A histidine stands out on the helical face of this target, an HPt domain-containing protein from Lachnoclostridium sp. An196. Around it lie lysines, arginines and a greasy patch of methionine and leucine. The binder is an antibody Fv, numbered sequentially along its heavy and light chains. Every structure and binding effect here is computed, and none is measured.

Target: MMKENGPQINGPGSERKMTPEEFYKEIGADYQTALSRMMGNQGLLARMLKKFENDRNYEALEKAMEENDYEGIFAAAHTLKGVAGNLELTPLYETCTRLSDATRGGKKDGDVQGLFLAVREAYRNVMENVKKLA

Starting design: VH: EVQLVQSGAEVKKPGATVKISCKVYGYTATFEALYWVRQAPGKGLEWMGLILPSIDHEFYAEKFQGRATMTADTSSDRAYMELSSLRFEDTAVYYCATGDADYRSNPFEYWGRGTLVTVSS VL: QSVLTQPPSVSGAPGQRVTISCTGSSSYIGARSTVHWYQQLPGTAPKLLIYDNNKRPSGVPDRFSGSKSGTSASLAITGLQAEDEADYYCQSYDRISGPSPFGTGTKLTVL

In silico complex, binder last:
Amino acid sequence: MMKENGPQINGPGSERKMTPEEFYKEIGADYQTALSRMMGNQGLLARMLKKFENDRNYEALEKAMEENDYEGIFAAAHTLKGVAGNLELTPLYETCTRLSDATRGGKKDGDVQGLFLAVREAYRNVMENVKKLA
Amino acid sequence: EVQLVQSGAEVKKPGATVKISCKVYGYTATFEALYWVRQAPGKGLEWMGLILPSIDHEFYAEKFQGRATMTADTSSDRAYMELSSLRFEDTAVYYCATGDADYRSNPFEYWGRGTLVTVSS
Amino acid sequence: QSVLTQPPSVSGAPGQRVTISCTGSSSYIGARSTVHWYQQLPGTAPKLLIYDNNKRPSGVPDRFSGSKSGTSASLAITGLQAEDEADYYCQSYDRISGPSPFGTGTKLTVL
Repeated sequence: MMKENGPQINGPGSERKMTPEEFYKEIGADYQTALSRMMGNQGLLARMLKKFENDRNYEALEKAMEENDYEGIFAAAHTLKGVAGNLELTPLYETCTRLSDATRGGKKDGDVQGLFLAVREAYRNVMENVKKLA
Repeated sequence: EVQLVQSGAEVKKPGATVKISCKVYGYTATFEALYWVRQAPGKGLEWMGLILPSIDHEFYAEKFQGRATMTADTSSDRAYMELSSLRFEDTAVYYCATGDADYRSNPFEYWGRGTLVTVSS
Repeated sequence: QSVLTQPPSVSGAPGQRVTISCTGSSSYIGARSTVHWYQQLPGTAPKLLIYDNNKRPSGVPDRFSGSKSGTSASLAITGLQAEDEADYYCQSYDRISGPSPFGTGTKLTVL
């Protein structure tokens, strides 16, 4: 049975790739704000999002959590916060902000494990959807 | 504490290329947006461009497009700015600068001390 | 690059208030953009003085203040002191992937 989705530029037709606009909607962030940060360049935004697949800051955060290295937790969370802010990945930015603030200077302020789990959920949602981008 | 340490002063002839380094100490994330600014003698600050190493992105002011190349080596926490086809008017102090993830608007909170590049025959 | 215009110089006596203006097109000083201010003491690198129009980083005394209205921004310095003698630059920020130009600069002289 033939598909009727004429004007979309999908790959060979076996999988439909997600647009940057659909990506931001799926992660609960604002596409127009992200696009404006890239001077209206959708292609640039898409390429920058794809480069985020190679981000190593989350791995560093996991390692620091496993080691109870609160200075390392702050450093990794603060770095990931910066990247998320630049890409307008709002839920990840907000969760990283809370974890970063709770561990600033190596302190343990409140439920650091719970704050980490929130970061993990936001990060996984971003990564699952980035893989679907055209 | 974040510190930006730049390579030393350079004297170049017209037509040459200069490459200036900037090593970031402290939180490596604090140069997620690393900027280059120059200041000719007696003149104001001139924004040259930026790099976002973690997402492999760079943007140059139109004046420097085609002459400037900004790169980073995150394994050594260094950024580089290369300026080719030097002219006498490229004589300036060249600064690297970066912000902090606490700011969404990327103010330049941390600055290197500057690298004097002199272009003379 | 669009130019952000500042007066070339301003002066004031110790204890007085001075202001430094920064004006530009709406694409650089408008509803979406934000303005930062830097102090540059003689022979040194610039130092962040005001960010996001009116916010002070830690360590900057409250006698420095900023504002933005329309296509204009302003830095105010009250209780003027000798060590305030420096060059001052505004900077426009709108987006991460684009230019963040500086103003033309203002030399402040303390009389």

Each design makes one or more swaps in the incumbent, the best binder so far.

Can I order heavy p.Glu32Asp without worrying about losing binding?

Prediction: No, binding likely drops sharply. Heavy Glu32, in CDR-H1, only grazes target Thr79 and Asn86, yet shortening it by one carbon leaves no reliable binding mode. Such faint contacts do not explain the loss.

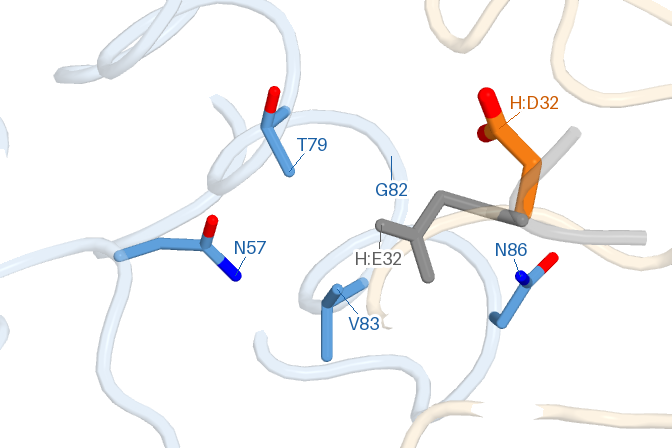
Heavy p.Glu32Asp near target Thr79 and Asn86, with the old side chain gray, the new one orange and target residues blue. Each close-up shows one of several predicted models, with close polar atoms joined by dashes; some don't hold up in repeat predictions, and the text doesn't count them.

Could heavy p.Ser54Ile + p.Asp56Asn + p.Asp100Leu give the binder a tighter hold?

Prediction: No, a far looser hold, with no dependable placement. In CDR-H2, heavy Ser54 and Asp56 merely brush target Val83 and Lys51, while heavy Asp100 in CDR-H3 hydrogen-bonds to target His78. Leucine's side chain cannot make that bond, although no single swap can be blamed.

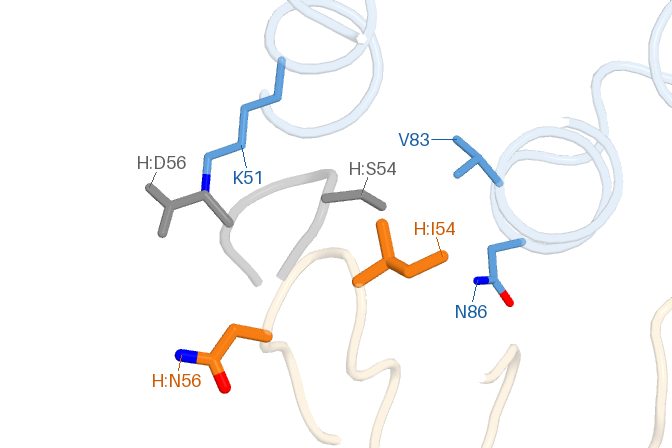
Heavy p.Ser54Ile + p.Asp56Asn near target Lys51, Val83 and Asn86.

How would you characterise the effect of light p.Gly98Tyr on binding?

Prediction: Unfavourable, as binding suffers. This CDR-L3 glycine skims target Met39, whereas tyrosine rests against target Arg37 and Met38. Backbone hydrogen bonds appear elsewhere, but light Ile96 loses target Asn86. Added contacts need not mean a better fit.

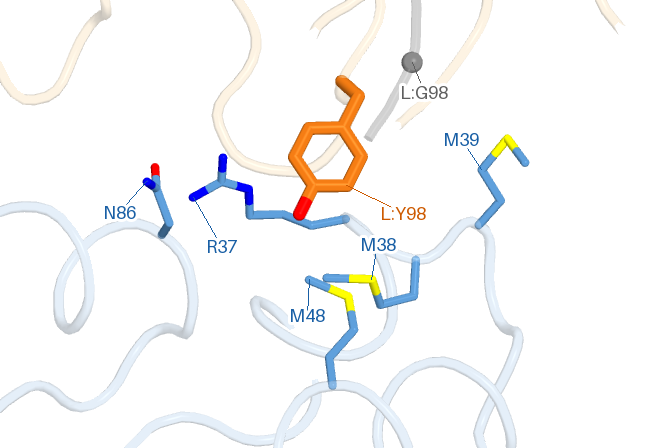
Light p.Gly98Tyr beside target Arg37, Met38 and Met39.

Would heavy p.Asp100Met make a stronger or a weaker candidate?

Prediction: Weaker, it seems. Methionine gives up the hydrogen bond to target His78 and finds no lasting partner. The binder shifts, gaining contacts with target Met38 and Met39 but losing the salt bridge from heavy Asp102 to target Lys81.

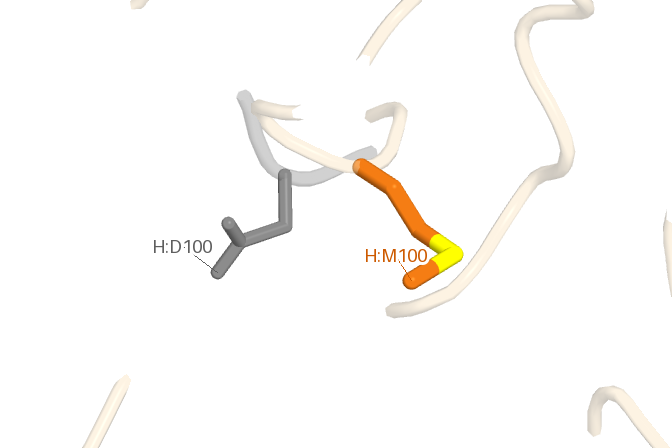
Heavy p.Asp100Met, with no target residue near enough to draw.

Is heavy p.Asp100Tyr a gain or a loss for binding, in your view?

Prediction: Seemingly a loss. Tyrosine also fails to replace the bond to target His78, and the binder sits differently. A small hydrogen-bond acceptor here probably positions CDR-H3 better than a bulky side chain does.

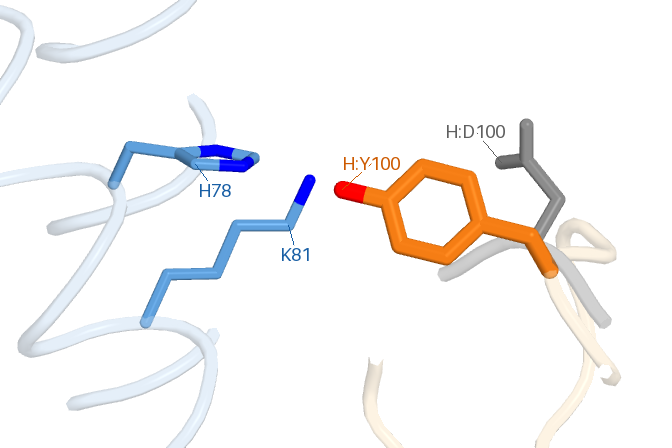
Heavy p.Asp100Tyr with target His78 and Lys81.

Can I order heavy p.Arg104Asp and expect to keep binding?

Prediction: No, binding likely falls steeply, and no credible complex emerges. This CDR-H3 arginine lies near the like charge of target Arg37, but bridges to target Glu88 and leans on target Tyr93. Aspartate plausibly turns that salt bridge into repulsion.

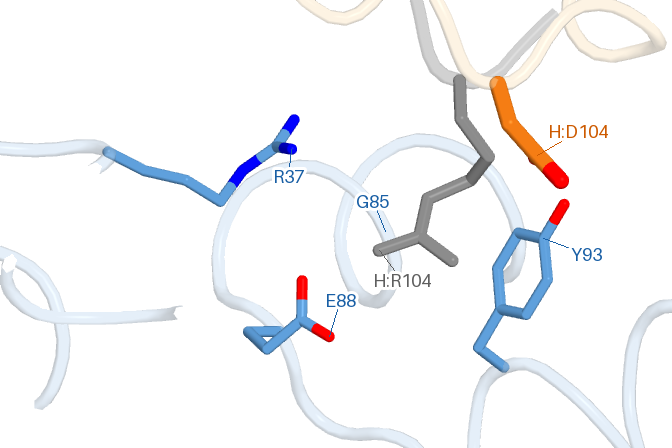
Heavy p.Arg104Asp among target Arg37, Glu88 and Tyr93.

Could heavy p.Arg104Thr tighten the hold on the target?

Prediction: No, the hold stays similar. Threonine still meets target Tyr93, shedding both the attraction to target Glu88 and the repulsion from target Arg37. These effects may cancel. The starting design remains the incumbent.

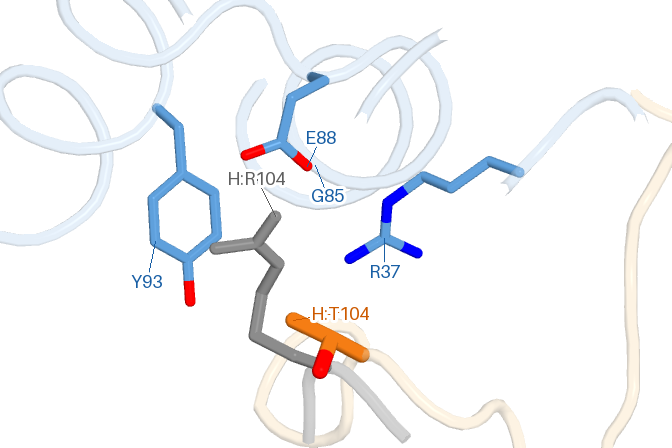
Heavy p.Arg104Thr among target Arg37, Glu88 and Tyr93.

What is the effect of heavy p.Tyr27Val + p.Ala101Leu + p.Asn106Leu on binding?

Prediction: Unfavourable, with weaker binding. Heavy Val27 loses the tyrosine's contact with target Phe74, heavy Leu101 leaves the alanine's seat on target His78 and Lys81, and heavy Leu106 only grazes target Arg37. The binder shifts, and heavy Asp102 loses its salt bridges. Crowding at heavy position 101 is one possible cause, but it is not tested alone.

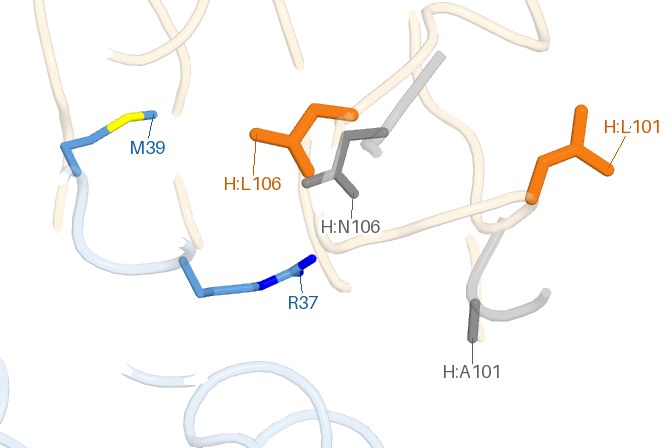
Heavy p.Ala101Leu + p.Asn106Leu with target Arg37 and Met39.

Would heavy p.Ala29Glu + light p.Tyr93Glu + light p.Ile96Asp be a stronger or a weaker candidate?

Prediction: Much weaker, it seems, with no convincing binding mode. In the incumbent, heavy Ala29 brushes target Thr79, light Tyr93 hydrogen-bonds to target Arg37, and light Ile96 nestles against target Arg37, Met38 and Asn86. Burying new acids may cost more than the nearby arginine repays.

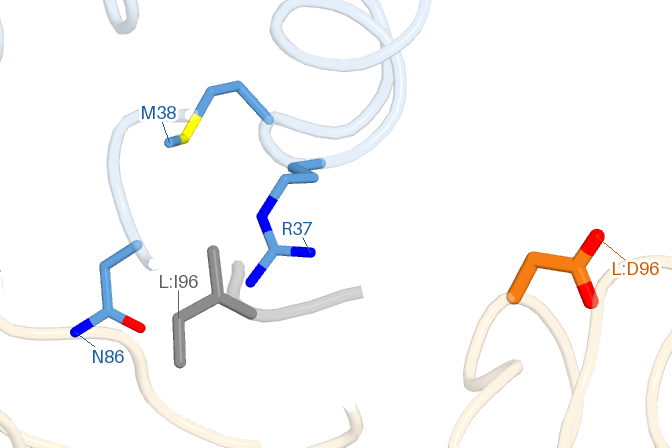
Light p.Ile96Asp near target Arg37, Met38 and Asn86.

Would you call heavy p.His57Leu + heavy p.Asp102Arg + light p.Ser97Asn a gain or a loss?

Prediction: Seemingly a large loss, leaving the binder's position uncertain. Beforehand, heavy His57 touches target Leu44 and Met48, light Ser97 bonds backbone to backbone with target Arg37, and heavy Asp102 pairs with target Lys81 and Arg104. Facing those positive charges with another is a likely problem, though the other swaps may contribute.

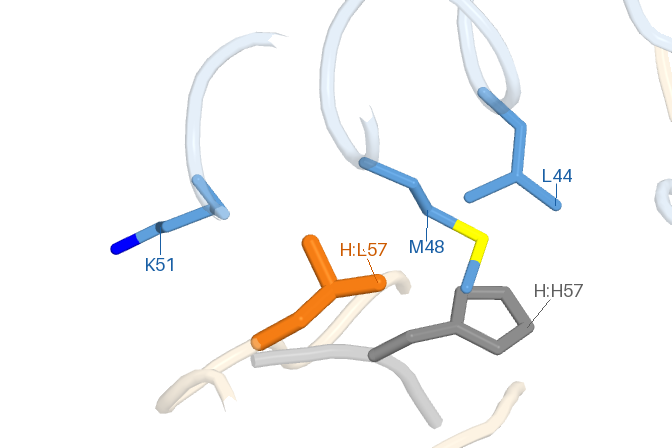
Heavy p.His57Leu near target Leu44, Met48 and Lys51.

Can I order heavy p.Arg104Pro without worrying about losing binding?

Prediction: Yes, binding should improve, and this design becomes the incumbent. Proline lies against target Gly85 and Tyr93, and a backbone hydrogen bond to target Arg37 replaces the charge conflict. Elsewhere, heavy His57 and Asn106 gain hydrogen bonds to target Lys51 and Asn86, respectively, while some methionine packing is lost. Since threonine also removes the charge without helping, proline's ring may be holding the loop in a useful shape.

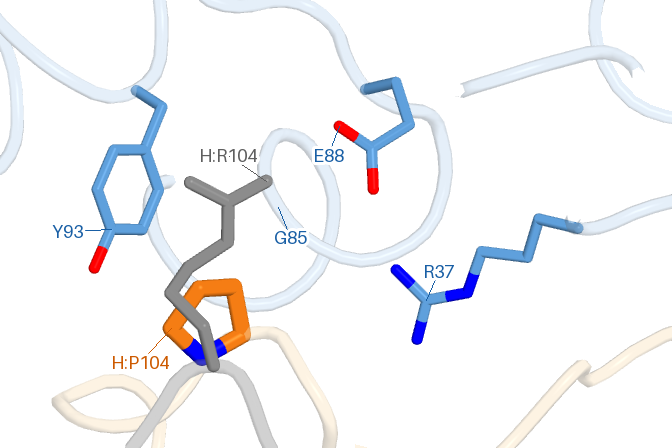
Heavy p.Arg104Pro among target Arg37, Gly85 and Tyr93.

Could light p.Ile96Met give the binder a tighter hold?

Prediction: No, a much looser one. The isoleucine now contacts target Met38, Met48 and Asn86, of which methionine keeps only Asn86. Heavy Ile55 also loses target Val83. Both side chains are greasy, so the branched shape appears to matter.

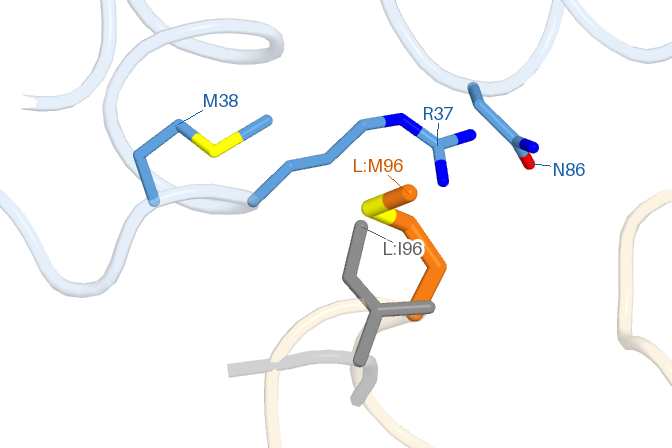
Light p.Ile96Met near target Arg37, Met38 and Asn86.

How does heavy p.Pro104Arg + light p.Tyr28Asn + light p.Gly98Ala affect binding?

Prediction: Very unfavourably, with no trustworthy complex. The design removes the proline that meets target Arg37, Gly85 and Tyr93. Light Tyr28 only skims target Met39, and light Gly98 has no stable partner. Still, the starting design docks with the arginine, so the light swaps probably add to the damage.

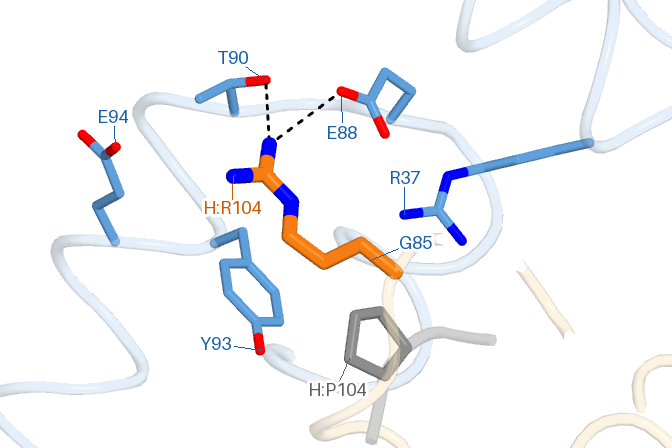
Heavy p.Pro104Arg among target Arg37, Glu88 and Tyr93.

Would heavy p.Thr28Val + light p.Arg32Leu + light p.Arg95Tyr be a stronger or a weaker candidate?

Prediction: Far weaker, it seems, with no settled placement. In the incumbent, heavy Thr28 rests on target Ala75, and light Arg95 on target Arg37 and Met39. Light Arg32, in CDR-L1, makes a salt bridge with target Asp30 and a hydrogen bond to target Thr33. Leucine's side chain offers neither, which may explain part of the loss.

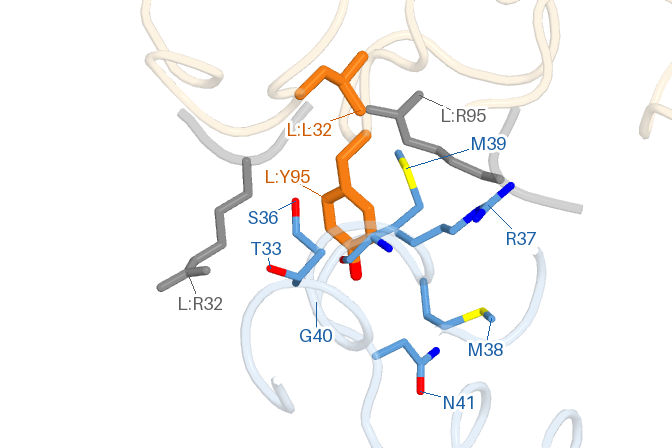
Light p.Arg32Leu + p.Arg95Tyr near target Thr33, Arg37 and Met39.

Is heavy p.His57Phe a gain or a loss, in your view?

Prediction: Seemingly a wash, so the incumbent stays. Phenylalanine gives up the hydrogen bond to target Lys51 but spreads across target Leu44, Arg47, Met48 and Lys51. The broader packing may be offset by that lost bond and by contacts the light chain drops.

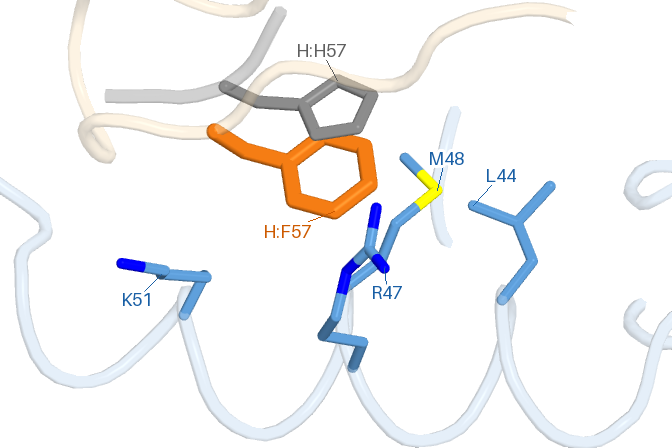
Heavy p.His57Phe with target Leu44, Arg47, Met48 and Lys51.

Can I order heavy p.Glu32Asp + heavy p.His57Phe + light p.Ser97Ala and expect to keep binding?

Prediction: Yes, binding should improve, and these swaps carry forward. Heavy Asp32 keeps target Gly82 but releases target Thr79, heavy Phe57 spreads as before, and light Ala97 meets target Met38 where serine met Leu44 and Met48. Heavy Asp56 gains a backbone hydrogen bond to target Lys51. The phenylalanine alone is neutral and the aspartate harms the starting design, so context seems to matter, and no single swap earns the credit.

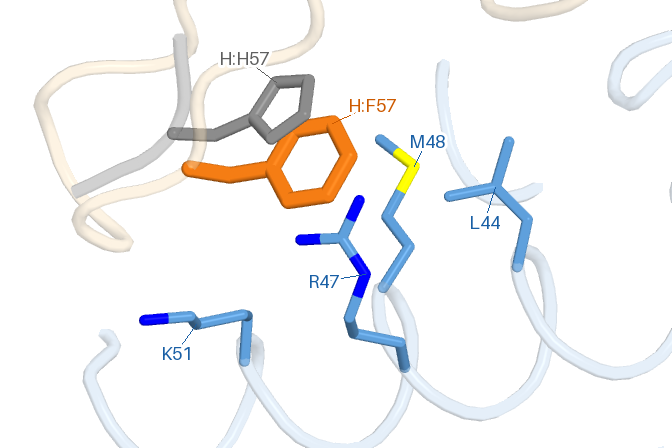
Heavy p.His57Phe in the combined design, with target Leu44, Arg47, Met48 and Lys51.

The best design overall carries heavy p.Glu32Asp + heavy p.His57Phe + heavy p.Arg104Pro + light p.Ser97Ala. Its interface is confidently modelled, and it is predicted to bind far better than the start.

Final design: VH: EVQLVQSGAEVKKPGATVKISCKVYGYTATFDALYWVRQAPGKGLEWMGLILPSIDFEFYAEKFQGRATMTADTSSDRAYMELSSLRFEDTAVYYCATGDADYPSNPFEYWGRGTLVTVSS VL: QSVLTQPPSVSGAPGQRVTISCTGSSSYIGARSTVHWYQQLPGTAPKLLIYDNNKRPSGVPDRFSGSKSGTSASLAITGLQAEDEADYYCQSYDRIAGPSPFGTGTKLTVL

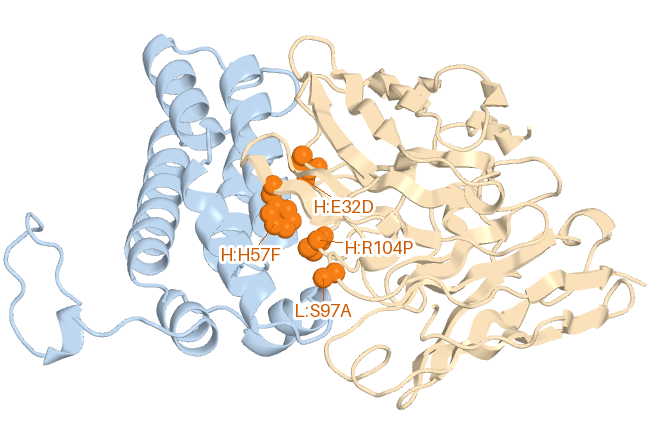
The final complex, with the target pale blue, the binder pale orange and side chains that differ from the start as orange spheres.

For this target, the predictions favour a CDR-H3 with small heavy Ala101 against target His78 and Lys81, acidic heavy Asp102 paired with target Lys81 and Arg104, and rigid heavy Pro104 on target Tyr93. They also favour keeping heavy Asp100, although its bond to target His78 is not among the final contacts.

The target's greasy surface takes nonpolar partners: heavy Ile55 on target Phe52 and Val83, a ring at heavy position 57 over target Met48, and branched light Ile96 on target Met38 and Met48. Light Arg32 supplies a positive charge for target Asp30. The predictions discourage bulk at heavy position 100 or light position 98, an acid at heavy position 104, and methionine at light position 96. Less certainly, because they are tested only in combination, swaps that remove the salt bridges of heavy Asp102 or light Arg32 also look best avoided.